The target is a cyclophilin TM1367-like domain-containing protein from Actinomycetes, and the sequence used here may be just one domain of it. The binding site spans a short helix, the loops beside it and several strands. Against it sits a helical minibinder of 91 residues.

Target sequence: MAKIVITGDRLTVELTAWEKTKAVHGDVTVPLGSVSEVAVVDHPLDAAKGLRAPGTSVPGVTKAGTWISGGERRFVLASRGERAVRITLTGGSHGNFDELVVAVEDPEARAAEIRTAAGR

Starting binder: GEEELEKTLETVSKFLSQEPDEDDKELYKKLIKLFKKDPDKFMKGMYGEKFEIEGEAEVTEEDKKIIKELWKEKKKYFKKLIDEYEKKLNQ

Predicted starting complex, target first:
Amino acid sequence: MAKIVITGDRLTVELTAWEKTKAVHGDVTVPLGSVSEVAVVDHPLDAAKGLRAPGTSVPGVTKAGTWISGGERRFVLASRGERAVRITLTGGSHGNFDELVVAVEDPEARAAEIRTAAGR
Amino acid sequence: GEEELEKTLETVSKFLSQEPDEDDKELYKKLIKLFKKDPDKFMKGMYGEKFEIEGEAEVTEEDKKIIKELWKEKKKYFKKLIDEYEKKLNQ
Repeated sequence: MAKIVITGDRLTVELTAWEKTKAVHGDVTVPLGSVSEVAVVDHPLDAAKGLRAPGTSVPGVTKAGTWISGGERRFVLASRGERAVRITLTGGSHGNFDELVVAVEDPEARAAEIRTAAGR
Repeated sequence: GEEELEKTLETVSKFLSQEPDEDDKELYKKLIKLFKKDPDKFMKGMYGEKFEIEGEAEVTEEDKKIIKELWKEKKKYFKKLIDEYEKKLNQ
């Protein structure tokens, strides 16, 4: 399961080697100042919609990678039965994510921690 | 041959629906071998087609341009990842 690490003014989603292989993406680092909303979502697999970049998509089972729709770029990393944090980002149009949906341990505590660090 | 490659890709694709131990050296050796043999065929077999649409979503022409560039970028990233894994396996 991925880890969210807050260091200074940065938020990093740290991926395991296998998660990087499934998602075809390295660790995701964003400025804390770009975080506009943080929520806990019960059905994170639903965020994986639109055009899919190279990654993993087994319907109803696991999703890992990048999805593009309506001019938005979403990073999704979750499996069936997992709850996730949804992090909404501003200012990330070209090459940057607009949303991260990542399964984590204790998503309520993690979301609260992110909100506090980002001043939300 | 090509039949052997197809069977191996099918096995790896089924395996991706599970959470294998990241220390599974044999899986990484298979991925490295398959990717180097034919990178384009590997990416298509492993990760599918670049214009597949999932769920109910609005897809624009700009989205299609973005996804084309992402497929190029992710192929490059995957090669880098494979090289890193190969180096670790040889240590």

The structures and binding effects described here all come from computation, and none is an experimental observation. Each mutant is built from, and compared with, the best design so far, which I call the parent.

## Mutant 1

With leucine in place of Lys37 and valine in place of Met46, the binder is predicted to hold the target more tightly than the parent does. These positions lie in the binder's second and third helices, and neither touches the target steadily before or after, so contacts do not explain the gain. Both substitutions are carried forward.

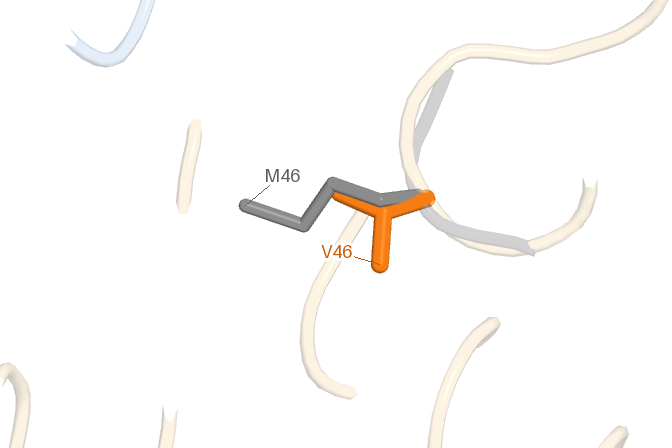
Valine replaces Met46, with the old side chain gray and the new one orange; target residues, blue in the close-ups, are too distant to appear here. The close-ups each come from a single predicted structure, whose polar contacts are dashed; the text counts only contacts that most of the models share.

## Mutant 2

Tyrosine in place of Ile67, with lysine in place of Glu84, weakens predicted binding. Both are in the binder's fourth helix. Ile67 rests against target Leu51, Arg52 and Ala53; the tyrosine gains a hydrogen bond to the Arg52 backbone but gives up Ala53. Lys84 brings a positive charge near target Lys20, so either poorer fit or repulsion could be responsible.

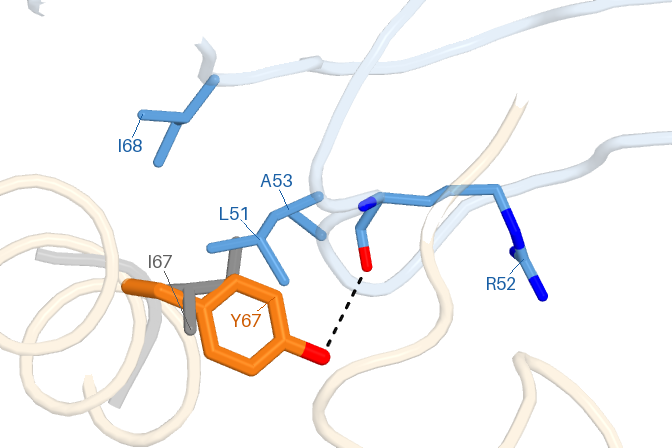
Tyrosine replaces Ile67 beside target Leu51, Arg52, Ala53 and Ile68.

## Mutant 3

Here we have isoleucine in place of Val59, tyrosine in place of Lys74 and histidine in place of Tyr85, and computed binding is on par with the parent's. Ile59 reaches beyond target Leu51 to Gly50 and Ser69. Tyr74 covers more surface and trades a hydrogen bond with the target's Val24 backbone for one with Thr66. His85 loses the bonds to target Ala17 and Thr21. Gains and losses may cancel, and the parent stays.

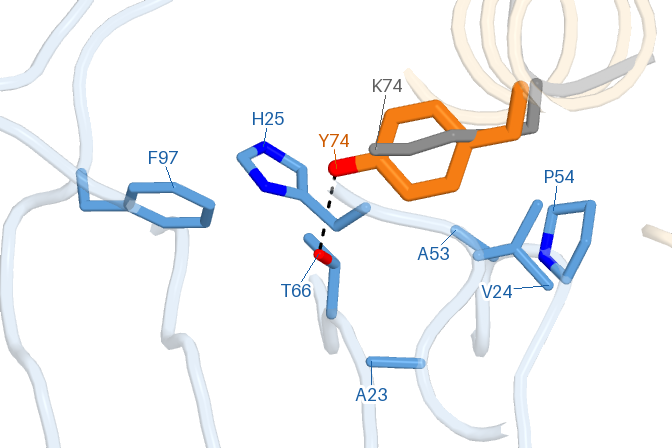
Tyrosine replaces Lys74 among target residues including Val24, His25, Pro54 and Thr66.

## Mutant 4

The mutant with leucine in place of Glu19, phenylalanine in place of Glu52 and arginine in place of Tyr77 is predicted to bind about as tightly as the parent. Position 19 had little contact to lose. Phe52 forfeits a salt bridge to target Arg52, and Arg77 only grazes the stretch from target Val24 to Gly26 where the tyrosine lay. These contacts seem dispensable, although new ones from binder Tyr28 and Phe51 may compensate.

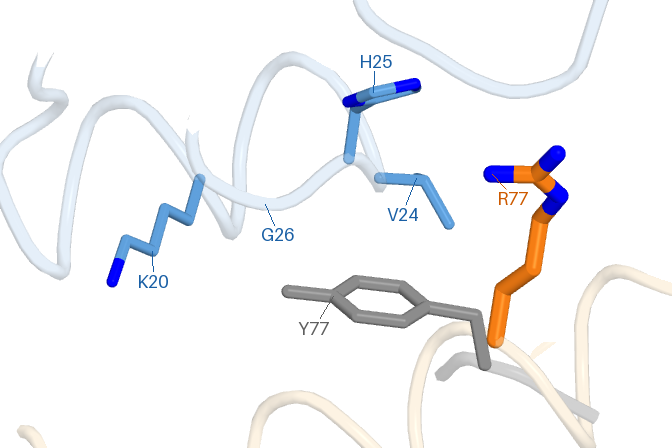
Arginine replaces Tyr77 near target Lys20, Val24, His25 and Gly26.

## Mutant 5

Phenylalanine in place of Glu54 and histidine in place of Tyr77 make a weaker binder in the model. From the binder's long loop, Glu54 forms salt bridges with target Arg52 and Lys63 and hydrogen bonds with Ser57 and Trp67. Phenylalanine keeps the backbone bond to target Gly50 but cannot supply those side-chain partnerships. His77 loses the bond to target Gly26. Since the previous mutant tolerated that loss, I suspect position 54.

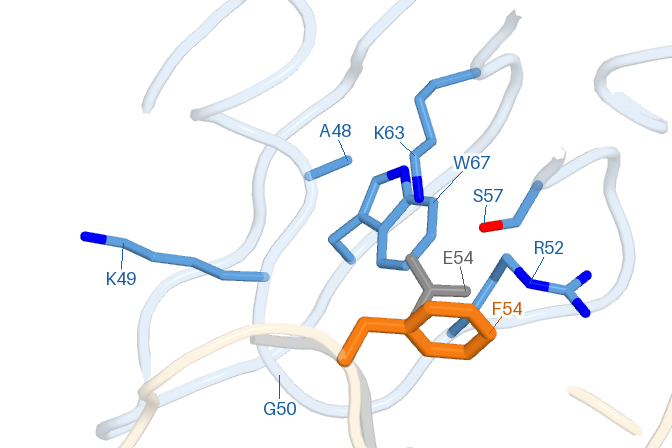
Phenylalanine replaces Glu54 near target Arg52, Ser57, Lys63 and Trp67.

## Mutant 6

For tyrosine in place of Met43 with phenylalanine in place of Leu70, predicted binding is far weaker than the parent's. Tyr43, in the third helix, loses methionine's contact with target Pro54. Phe70 keeps leucine's target neighbours, Ala53, Ile68 and Arg73, and adds Thr66. Such modest changes hardly explain so large a drop; perhaps one of the rigid rings fits badly.

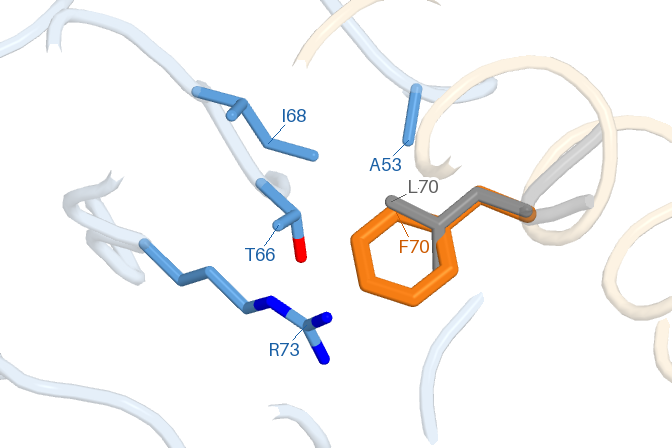
Phenylalanine replaces Leu70 among target Ala53, Thr66, Ile68 and Arg73.

## Mutant 7

A binder carrying aspartate in place of Glu19 and lysine in place of Leu37 is expected to bind much as the parent does. Asp19, in a loop, makes a salt bridge to target Lys22, which glutamate only brushed, yet there is no net benefit. Lys37 restores the starting residue and still makes no steady contact. That hints that Val46 mattered more in the first mutant, without isolating it.

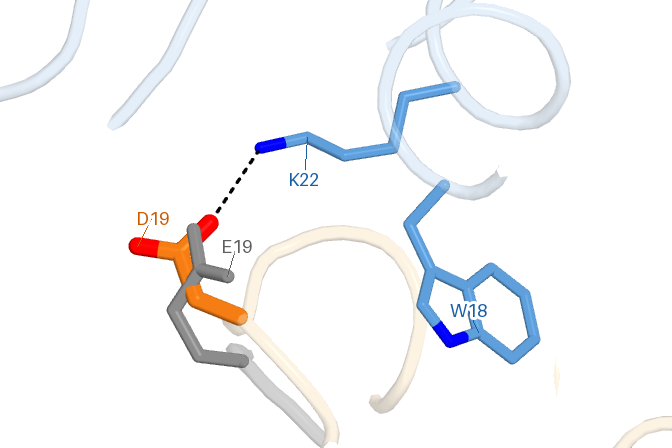
Aspartate replaces Glu19 near target Trp18 and Lys22.

## Mutant 8

Putting aspartate in place of Leu16 and methionine in place of Leu81 lowers the predicted affinity. Leu16, in the first helix, lies against target Trp18, and the aspartate abandons that ring, plausibly because a carboxylate is a poor partner for its greasy face. Met81 touches target Thr21 as well as Lys20, but binder Tyr85 loses its hydrogen bond to Thr21, so either site could contribute.

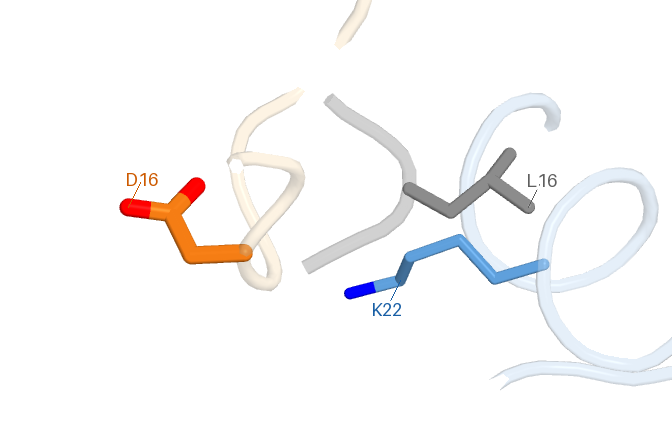
Aspartate replaces Leu16 near target Lys22, with the old binder laid onto the new pose.

## Mutant 9

Next come leucine in place of Tyr28, methionine in place of Tyr47 and aspartate in place of Glu54, and modelled binding falls below the parent's. Leu28 no longer reaches target Trp18. Met47 keeps only target Pro54, losing the hydrogen bonds to Thr21 and Arg52 and the contacts with Val24 and Gly55. The shorter Asp54 preserves most of glutamate's network but misses target Arg52. Each substitution removes something, so none can be singled out.

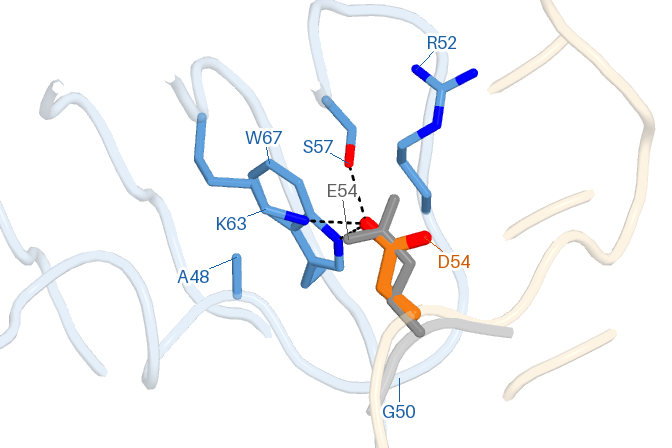
Aspartate replaces Glu54 near target Arg52, Ser57, Lys63 and Trp67.

## Mutant 10

With glycine in place of Tyr47, tryptophan in place of Asp63 and leucine in place of Glu69, the binder is predicted to bind far less tightly. Glycine removes the ring that lay across target Val24, Pro54 and Gly55. Trp63 reaches target His94 but loses aspartate's hydrogen bonds to the backbone of the Gly70–Gly71 turn, and binder Glu58 lets go of Gly70 too. Position 69 stays off the interface. Two anchors have probably failed together.

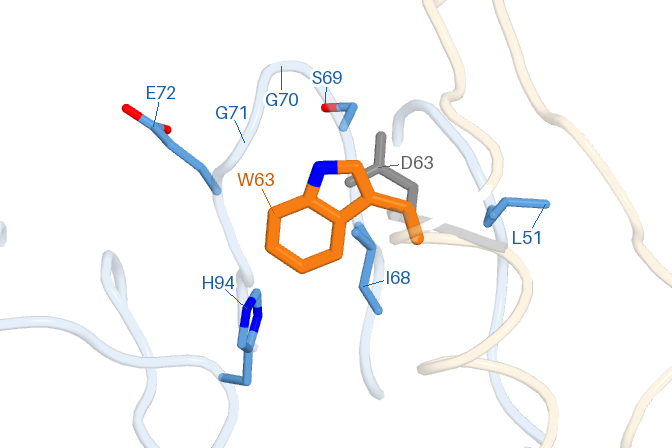
Tryptophan replaces Asp63 near target Ile68, Ser69, Gly70, Gly71 and His94.

## Mutant 11

Tyrosine in place of Phe15 and valine in place of Ile67 leave predicted binding essentially unchanged. Position 15 loses only a glancing contact with target Trp18. Val67 keeps target Leu51 and exchanges Arg52 and Ala53 for Ile68, while binder Lys64 moves against Leu51. A slightly smaller branched hydrophobe seems to serve this patch adequately.

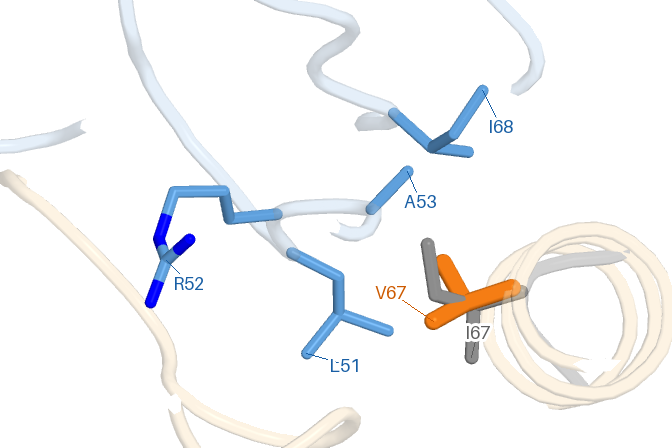
Valine replaces Ile67 beside target Leu51, Arg52, Ala53 and Ile68.

## Mutant 12

In the mutant with methionine in place of Leu16 and arginine in place of Leu81, computed binding is weaker than the parent's. Met16 retains target Trp18 and adds Thr21 and Lys22. Arg81 hydrogen-bonds to target Ala17 and Thr21 but puts its charge close to Lys20, and binder Phe78 loses target Val24. Repulsion may outweigh the new bonds, though both mutants that alter Leu16 have now lost ground.

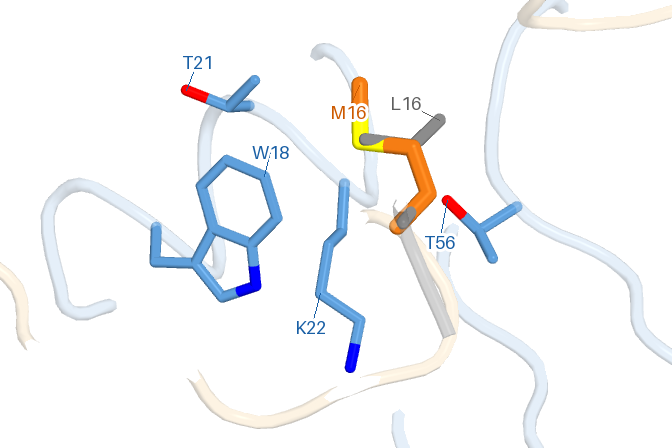
Methionine replaces Leu16 near target Trp18, Thr21, Lys22 and Thr56.

## Mutant 13

The mutant with leucine in place of Pro20, lysine in place of Glu62 and glutamate in place of Ile66 is predicted to bind more tightly than the parent. Leu20 sits against target Trp18 as proline did, and Lys62 sheds a faint contact with target His94. Glu66, in the fourth helix, still leans on target Ile68 and adds a salt bridge to Arg73. That pairing is an attractive explanation, but it is not tested alone. All three substitutions pass into the new parent.

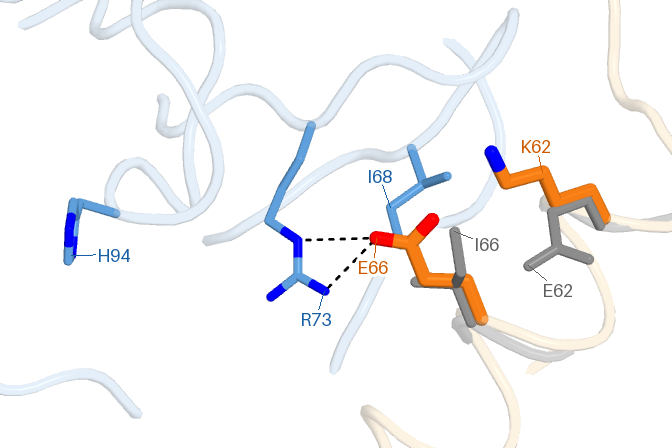
Glutamate replaces Ile66 and lysine replaces Glu62, shown with target Ile68, Arg73 and His94.

## Mutant 14

Arginine in place of both Ile53 and Leu70 reduces the expected affinity. In the binder's long loop, Arg53 only skims target Gly50, where isoleucine sat snugly. Arg70 gives up leucine's contacts with target Ala53, Thr66 and Ile68 and brings a like charge close to Arg73. Lost packing and repulsion are both likely costs.

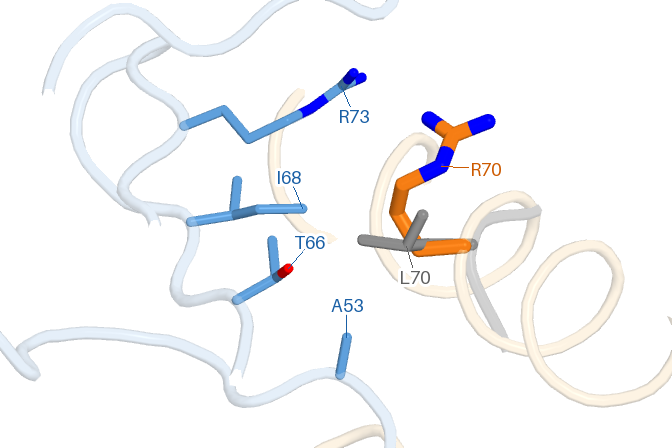
Arginine replaces Leu70 near target Ala53, Thr66, Ile68 and Arg73.

## Mutant 15

Now take phenylalanine in place of both Tyr28 and Tyr47, with alanine in place of Ile67: predicted binding is far weaker than the parent's. The rings keep their packing, but without hydroxyls they lose hydrogen bonds to the target backbone, at Trp18 and Thr21 respectively. Ala67 retains only target Leu51. The hydroxyls may matter, or alanine may be too small where valine sufficed.

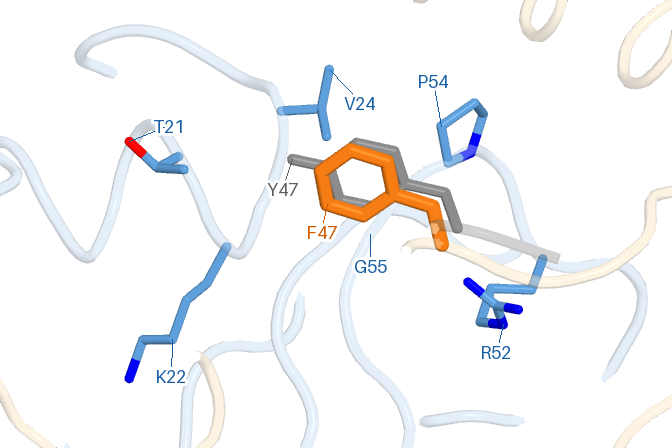
Phenylalanine replaces Tyr47 near target Thr21, Val24, Arg52, Pro54 and Gly55.

## Mutant 16

With phenylalanine in place of Ser17, serine in place of Tyr77 and leucine in place of Tyr85, the binder is predicted to grip far less tightly. Position 17 switches from target Val58 to Lys22, while binder Leu16, Gln18 and Leu27 all lose target Trp18. Ser77 makes no steady contact, and Leu85 loses the hydrogen bonds to target Ala17 and Thr21. Earlier mutants tolerated losses at 77 and 85 separately, so I suspect their combination or the disruption around Trp18.

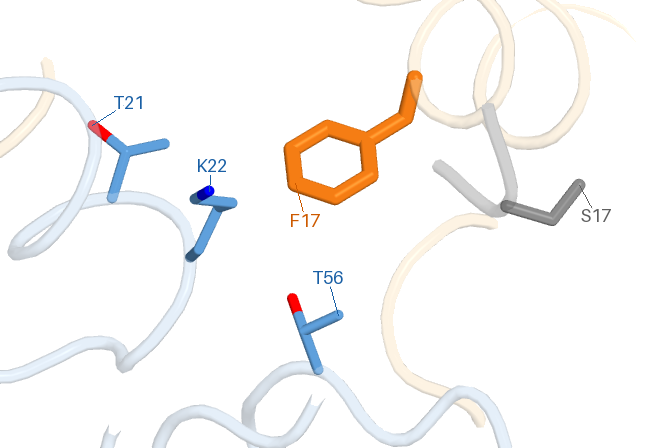
Phenylalanine replaces Ser17 near target Thr21, Lys22 and Thr56, with the old binder laid onto the new pose.

## Mutant 17

Methionine in place of Glu56 and tyrosine in place of Leu81 make the binder neither stronger nor weaker in the model. Position 56 only brushes target Lys49 either way. Tyr81 hydrogen-bonds to target Ala17 and Thr21, as arginine did, but brings no charge to Lys20. The new bonds may merely repay the cost of taking these groups out of water, and the parent stays.

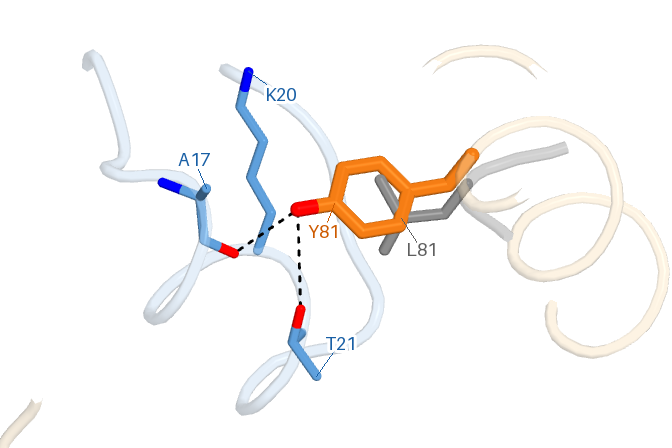
Tyrosine replaces Leu81 near target Ala17, Lys20 and Thr21.

## What the predictions favor

The best design overall is mutant 13, which differs from the start by Leu20, Leu37, Val46, Lys62 and Glu66 and is predicted to bind more tightly.

Final binder: GEEELEKTLETVSKFLSQELDEDDKELYKKLIKLFKLDPDKFMKGVYGEKFEIEGEAEVTEKDKKEIKELWKEKKKYFKKLIDEYEKKLNQ

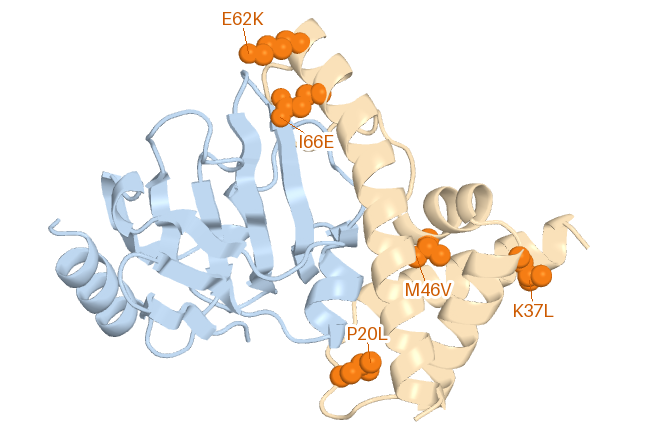
The final complex, with the target pale blue, the binder pale orange and the side chains that differ from the start as orange spheres.

Because substitutions came in groups, preferences at single positions are inferences. The predictions favor a hydrophobic cradle for target Trp18, built from binder Leu16, Leu20, Leu27 and Tyr28. Across the middle of the site, they favor Tyr47, with both ring and hydroxyl, flanked by Met43 and the unvaried Trp71 at target Pro54. The patch around target Leu51, Ala53 and Ile68 suits medium aliphatic side chains: isoleucine or valine at binder position 67 and leucine at 70.

Acidic residues supply the polar anchors: binder Glu54 for target Arg52 and Lys63, Asp63 for the glycine turn, and Glu66 for Arg73. Binder positions 19, 52, 56, 59 and 74 look more forgiving.

The predictions argue against positive charge beside target Lys20 or Arg73, large aromatics at binder positions 43, 54, 63, 67 and 70, and stripping Tyr77 and Tyr85 together. Extra contacts at the margins often bring no predicted gain, so preserving the central fit comes first.